# Side-chain replacements in a minibinder against a Bacillales transposase family protein

The target was a transposase family protein from Bacillales, possibly just one domain of it.

Target sequence: MYKQFTTDLVHLPSFELGEIYKMNGVWEIQLIPRQQSFICPLCFQKSVNHARPKERVLKHLFIPTHGLIYVRVPVYRQRCDDCGISWSVEWPGIPQRGKVTNRFKEMVIQECKGNTFQSVSKKTGISPSTITHWFYQE

Starting 92-residue binder: DDDGDLTITASQDGDGPHYYLTGKADSEEGYELLQQLKELFKVQQELLKEYLKAPDDEEAQEELLKKAKDSRKEFLRILRKFKKVIKEERKQ

Here is the predicted structure of the unmutated complex.
């Protein structure tokens, strides 16, 4: 029951939740992809993970009673040895670059509609220049 | 398949994997090869889409695999040419 609530709160449907840590006053949640292998886009055979995945740590949520909540996302390449190609995997809600999820970025932009960029920066740990960039790109 | 020259990405959205190809080139020859790769990759993805629609039809899947094998050979040939051209661009 509590795992279902936490999964719904995190709202990253491509993942199951793995280990949950609290380190230095912040929570980190390991994300485990529901699908970890793909077929080759050229020969259509089932592929396997080419190498041990790297991890990205991204800001995902801010909950006043818990503070910043981070997610650990695996980043790995798939490979088809028969075709000699590899490809990366992207997940909905996880941008290819940066240190925040799309949901966290949207939350920051929404906070700026009623608060100063400096106050939002202090709350979220996102620099005022980055917030300015995000806000005026929208 | 160097960093940023040519990238294949699998996106997990909806009913299955959606693959797309991106890349960049500095020369006209490199750009032309990149466009050929994008078109061949698009053909391959149309075949994949049809392949996934017919999981219980082994004859249809065999025919699609034969077509995919021919298209794949051409893709890989052009890919090797593209990689050579990009490598020469970087020497300059």
């Amino acid at each position: 029951m509590y795992k279902q609530f936490t999964t719904d709160l995190v709202h990253l449907p491509s993942f199951e939740l793995g280990e949950i840590y609290k380190m230095n006053g912040v929570w980190e949640i390991q994300l485990i992809p529901r699908q970890q292998s793909f077929i080759c886009p050229l020969c259509f055979q089932k592929s396997v993970n080419h190498a041990r995945p790297k991890e990205r740590v991204l800001k995902h949520l801010f909950i006043p009673t818990h503070g910043l909540i981070y997610v650990r996302v695996p980043v790995y390449r798939q490979r088809c040895d028969d075709c000699g190609i590899s490809w990366s995997v992207e997940w909905p809600g996880i941008p290819q670059r940066g240190k925040v999820t799309n949901r966290f970025k949207e939350m920051v932009i929404q906070e700026c509609k009623g608060n100063t960029f400096q106050s939002v920066s202090k709350k979220t740990g996102i620099s005022p220049s980055t917030i300015t960039h995000w806000f005026y790109q929208e | 398949d160097d960093d940023g020259d040519l990238t294949i990405t699998a996106s997990q959205d909806g009913d299955g994997p959606h693959y797309y190809l991106t890349g960049k080139a500095d020369s006209e020859e490199g750009y032309e090869l990149l466009q050929q790769l994008k078109e061949l990759f698009k053909v391959q993805q149309e075949l994949l889409k049809e392949y996934l629609k017919a999981p219980d039809d082994e004859e249809a899947q065999e025919e699609l695999l034969k077509k995919a094998k021919d298209s794949r050979k051409e893709f890989l040939r052009i890919l090797r040419k593209f990689k050579k051209v990009i490598k020469e661009e970087r020497k300059q």

The site comprised a target strand running from Ile85 to Glu90, the loop just after it, and another loop bearing Pro41, Leu42, Cys43 and Phe44. The binder's first strand paired with the target strand, while its two helices met the Pro41 loop. All structures and binding effects here came from computation, not experiment.

Each mutant was compared with the baseline, the best design up to that point.

## Ala68Trp

Ala68Trp seemed to diminish predicted affinity sharply. In the binder's second helix, alanine had rested against target Phe44. Tryptophan also reached target Cys43 and the Leu42 backbone, but binder Gln44 and Gln45 lost their hydrogen bonds to that loop. The bulky ring probably crowded a close fit.

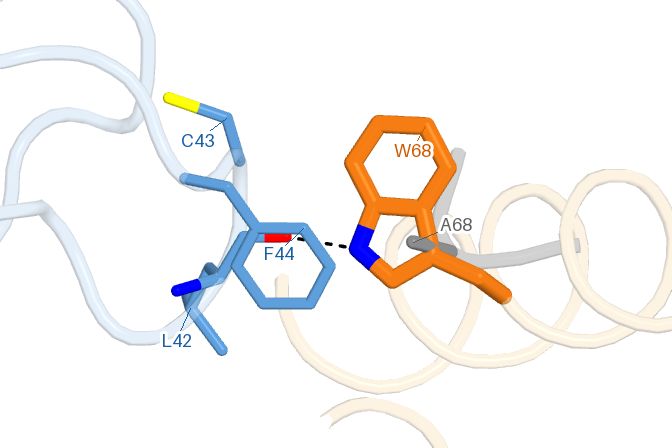
Ala68Trp beside target Leu42, Cys43 and Phe44, with the old side chain gray, the new one orange and target residues blue. In every panel, a dashed line is a polar contact in that particular model; the text follows the consensus of the predictions, so the two can differ.

## Ser11Tyr and Leu65Lys

The modelled interface after Ser11Tyr and Leu65Lys was plausibly more stable. On the first strand, tyrosine gave up serine's hydrogen bond to target Glu90 but spread across Glu90, Trp91 and Pro92. In the second helix, lysine touched target Phe44, as leucine had. Broader coverage may have helped, though neither replacement was tested alone. Both entered the baseline.

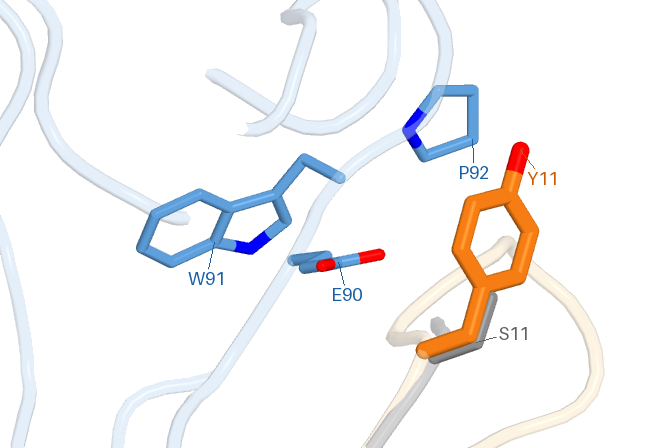
Ser11Tyr with target Glu90, Trp91 and Pro92.

## Tyr19Leu

Against the baseline, Tyr19Leu was predicted to be far worse. From the second strand, tyrosine had hydrogen-bonded to the target's Ile39 backbone and touched Pro41 and Trp87. Leucine, shorter and lacking a hydroxyl, kept only Pro41. Binder Gln12 also lost its backbone bond to target Glu90.

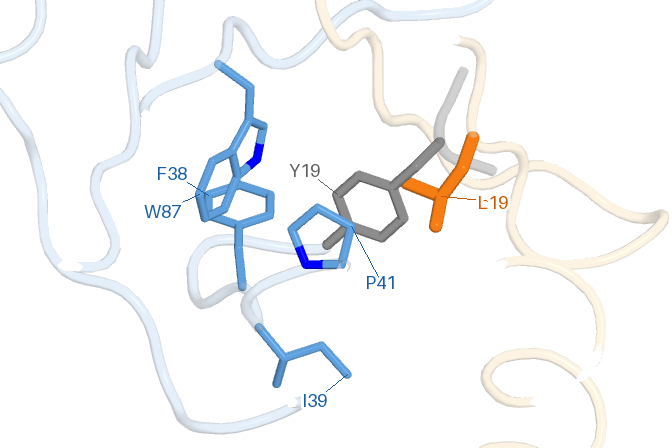
Tyr19Leu with target Phe38, Ile39, Pro41 and Trp87.

## Tyr19Val

With Tyr19Val, computed affinity fell. Valine likewise retained only target Pro41. Together, the two mutants suggested that hydrophobicity was insufficient here: tyrosine's reach and hydroxyl let it bridge the target's loop and strand.

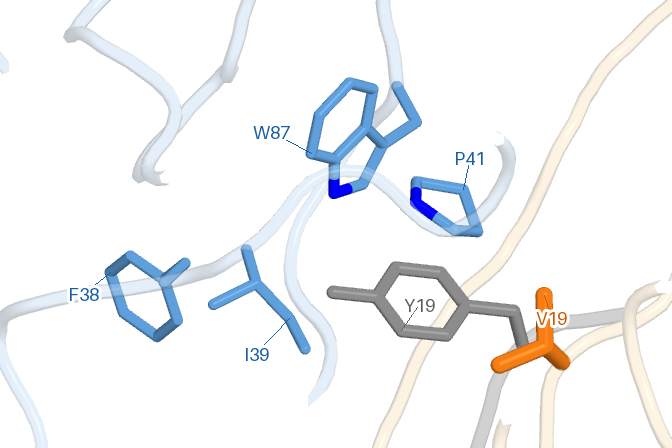
Tyr19Val with target Phe38, Ile39, Pro41 and Trp87.

## Tyr51Leu and Phe75Met

Tyr51Leu with Phe75Met seemed to leave predicted affinity intact. Leucine, in the first helix, kept target Phe44 but lost Ile39. Methionine, in the second, still met target Leu42. Neither aromatic ring appeared essential, and the baseline stayed.

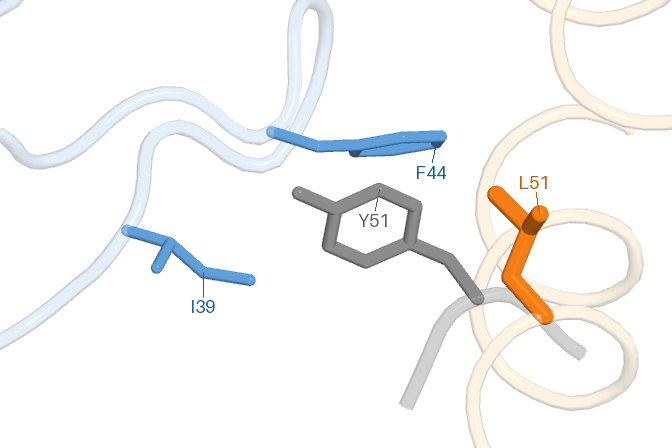
Tyr51Leu with target Ile39 and Phe44.

## Ala10Lys and Ala68Arg

The modelled interface after Ala10Lys and Ala68Arg was plausibly far less stable. Binder Ala10 had paired through its backbone with target Ser88 and Glu90, and Ala68 had touched target Phe44. The mutant could not be placed reliably, so its contacts were unknown. Crowding at position 68 would echo the tryptophan result, but either long, charged side chain could have been responsible.

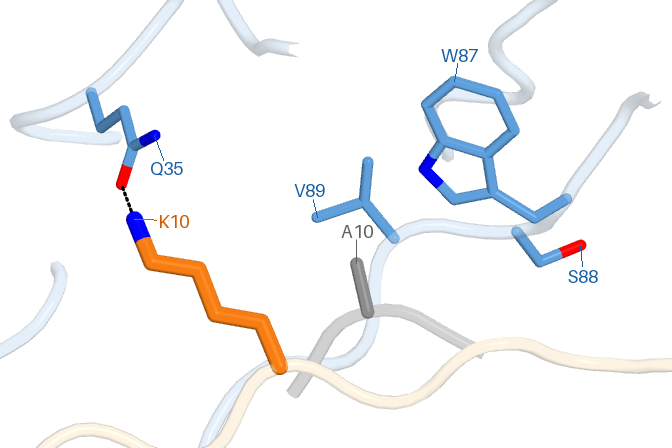
Ala10Lys with target Gln35, Trp87, Ser88 and Val89.

## Leu48Gln and Tyr51His

Leu48Gln with Tyr51His was predicted to match the baseline, which was retained. Both original first-helix residues had touched target Ile39 and Phe44. Glutamine kept only Phe44, and histidine made no lasting contact. This edge of the interface apparently tolerated polar groups.

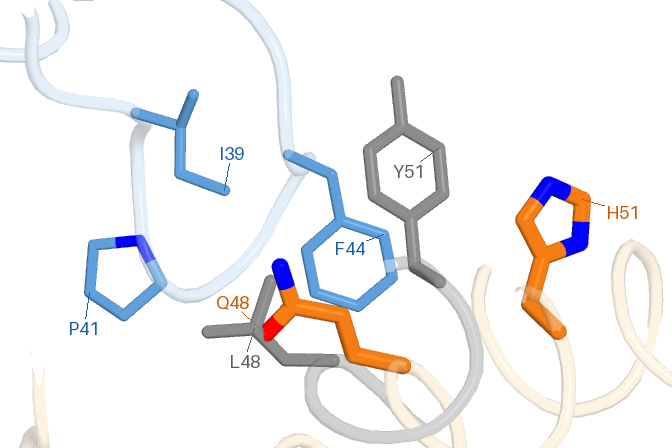
Leu48Gln and Tyr51His with target Ile39, Pro41 and Phe44.

## Tyr11Leu and Val85Ala

With Tyr11Leu and Val85Ala, computed affinity held steady. Leucine covered target Glu90, Trp91 and Pro92 as tyrosine had, suggesting that nonpolar bulk could stand in for the ring. Binder position 85, in the second helix, made no persistent contact in either form. Neither replacement was kept.

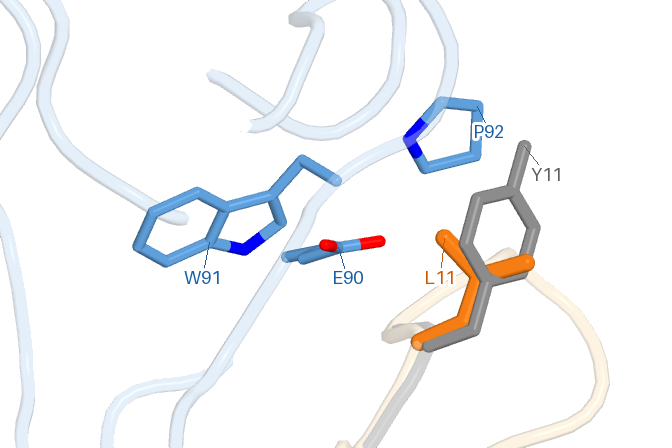
Tyr11Leu with target Glu90, Trp91 and Pro92.

## Leu48Phe and Phe75Tyr

Leu48Phe with Phe75Tyr seemed to leave predicted affinity unchanged. Phenylalanine preserved leucine's contacts with target Ile39 and Phe44, and tyrosine stayed against target Leu42. The added bulk found no new partners, and the baseline stood.

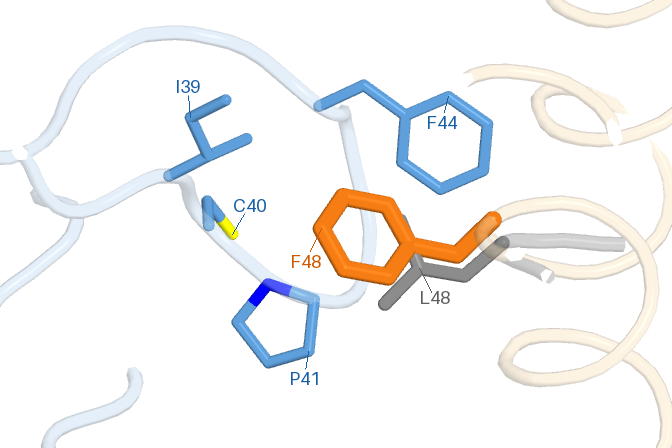
Leu48Phe with target Ile39, Cys40, Pro41 and Phe44.

## Gln45Ser and Lys65Leu

The modelled interface after Gln45Ser and Lys65Leu was plausibly as stable as before. Serine, in the first helix, lost glutamine's hydrogen bond to the target's Pro41 backbone, while the restored leucine still met target Phe44. That bond looked dispensable, though the pair was not adopted.

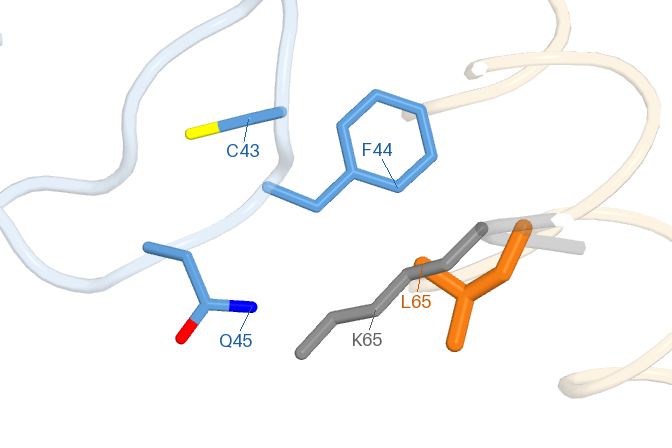
Lys65Leu with target Cys43, Phe44 and Gln45.

## Arg72Glu

Arg72Glu was predicted to be equivalent to the baseline and was not kept. In the second helix, glutamate lost arginine's hydrogen bond to the target's Asp82 backbone but still lay against Leu42, Cys43 and Cys83. Tolerance of a charge reversal suggested that positive charge was unnecessary here.

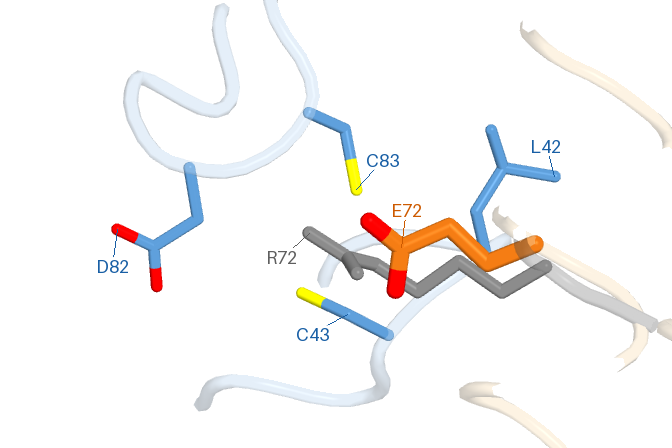
Arg72Glu with target Leu42, Cys43, Asp82 and Cys83.

## Leu48Ala and Lys65Leu

With Leu48Ala and Lys65Leu, computed affinity again held steady, leaving the baseline in place. Alanine lost target Ile39, but both positions still touched Phe44. This second neutral return to Leu65 hinted that Tyr11 had supplied the earlier gain.

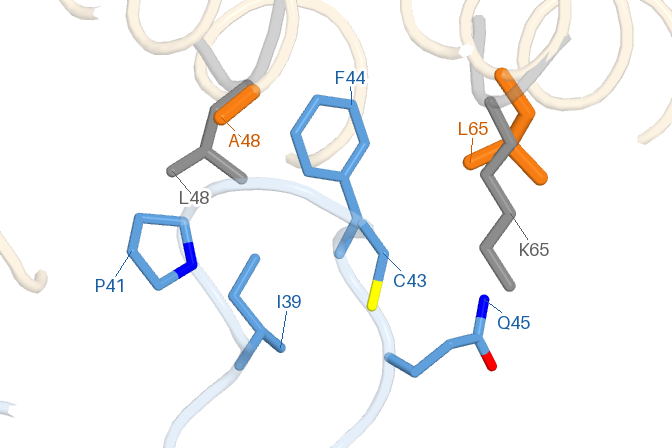
Leu48Ala and Lys65Leu with target Ile39, Pro41, Cys43, Phe44 and Gln45.

## Leu79Gln

Leu79Gln seemed to leave predicted affinity intact and was not carried forward. Both side chains only grazed target Ile85 from the second helix, so polarity probably mattered little there.

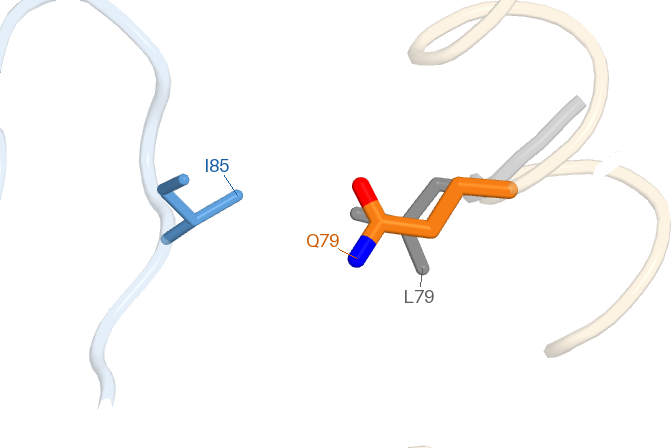
Leu79Gln with target Ile85.

## Phe75Leu

The modelled interface after Phe75Leu was plausibly more stable, and this mutant became the baseline. Leucine met target Leu42 just as phenylalanine had, while binder Arg72 lost contact with Leu42 and its bond to target Asp82. The contacts did not explain the gain. Leucine's compact, branched shape may have fitted better than phenylalanine, methionine or tyrosine.

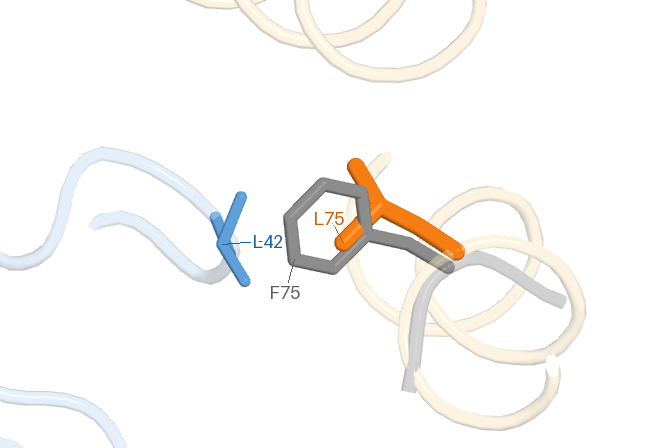
Phe75Leu with target Leu42.

## Ala10Asn and Phe41Leu

Ala10Asn with Phe41Leu was predicted to improve on the baseline, and both were kept. Asparagine preserved the backbone pairing with target Ser88 and Glu90 but lost Val89. In the first helix, leucine kept target Pro41 and released Leu42. Meanwhile, binder Tyr19 gained a hydrogen bond to target Trp87, and binder Gln44 took over from Gln45 in bonding to the Pro41 backbone. This resettling may have helped, but neither replacement could be credited alone.

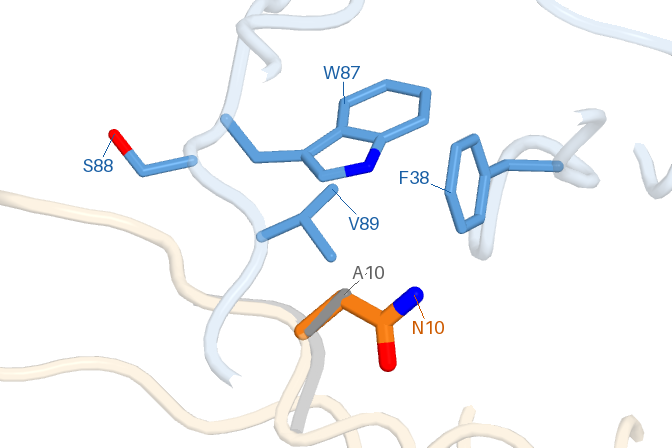
Ala10Asn with target Phe38, Trp87, Ser88 and Val89.

## Leu48Ile and Arg72Met

With Leu48Ile and Arg72Met, computed affinity fell steeply. Isoleucine added target Pro41 to its Phe44 contact, and methionine added Cys43 to Leu42 and Cys83. However, binder Asp1 lost a salt bridge with target Arg77, Tyr19 lost its bond to target Trp87, and Lys65 left target Phe44. These losses may have outweighed the gains. Both positions had tolerated other replacements, so the cause remained uncertain.

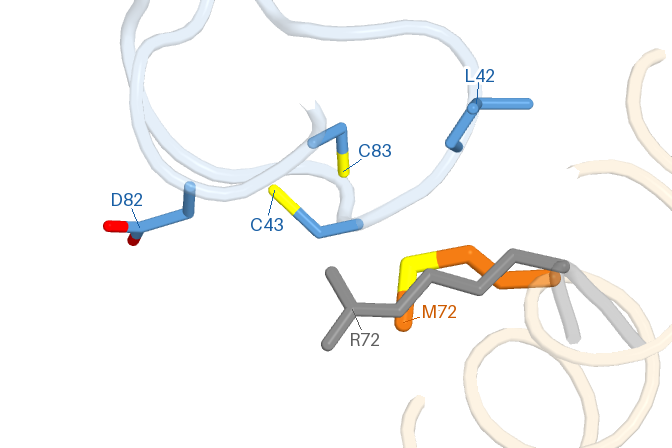
Arg72Met with target Leu42, Cys43, Asp82 and Cys83.

## Tyr11Gln

Tyr11Gln seemed to diminish predicted affinity. Tyrosine had covered target Glu90 and Pro92, whereas glutamine only brushed Glu90. Binder Asp13 also left Pro92, and Tyr19 lost its bond to target Trp87. Since leucine had served well at position 11, the patch probably favored a sizable hydrophobic face.

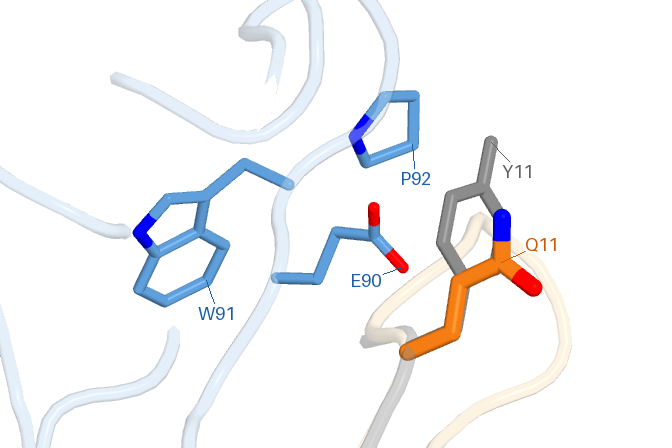
Tyr11Gln with target Glu90, Trp91 and Pro92.

## The final design and the target's preferences

The best design carried Ala10Asn, Ser11Tyr, Phe41Leu, Leu65Lys and Phe75Leu. It was predicted to be far better than the start, with a confidently modelled interface.

Final sequence: DDDGDLTITNYQDGDGPHYYLTGKADSEEGYELLQQLKELLKVQQELLKEYLKAPDDEEAQEELKKKAKDSRKELLRILRKFKKVIKEERKQ

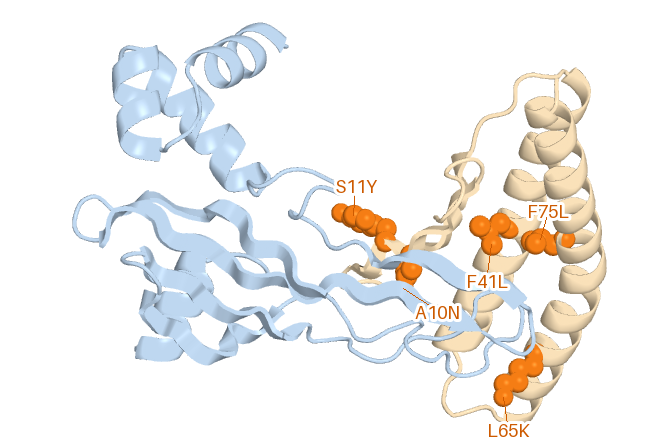
The final complex, with the target pale blue, the binder pale orange and side chains differing from the start shown as orange spheres.

Along the target strand, the predictions favored backbone pairing from binder positions 8, 10 and 12 to target Ser88 and Glu90. They also favored tyrosine or leucine at binder position 11, covering target Glu90 and Pro92, and tyrosine at 19, linking the target's Ile39 backbone with Pro41 and Trp87.

Around the target's Pro41 loop, they favored a small residue at binder position 68 and leucine at 75. Leu41 was favored together with Asn10, the only setting in which either was tried. Binder positions 45, 48, 51, 65, 72 and 79 each tolerated some change, mostly tested in pairs.

The predictions argued against bulk at binder position 68, short aliphatic side chains at 19, glutamine at 11, and the combinations of Lys10 with Arg68 and Ile48 with Met72.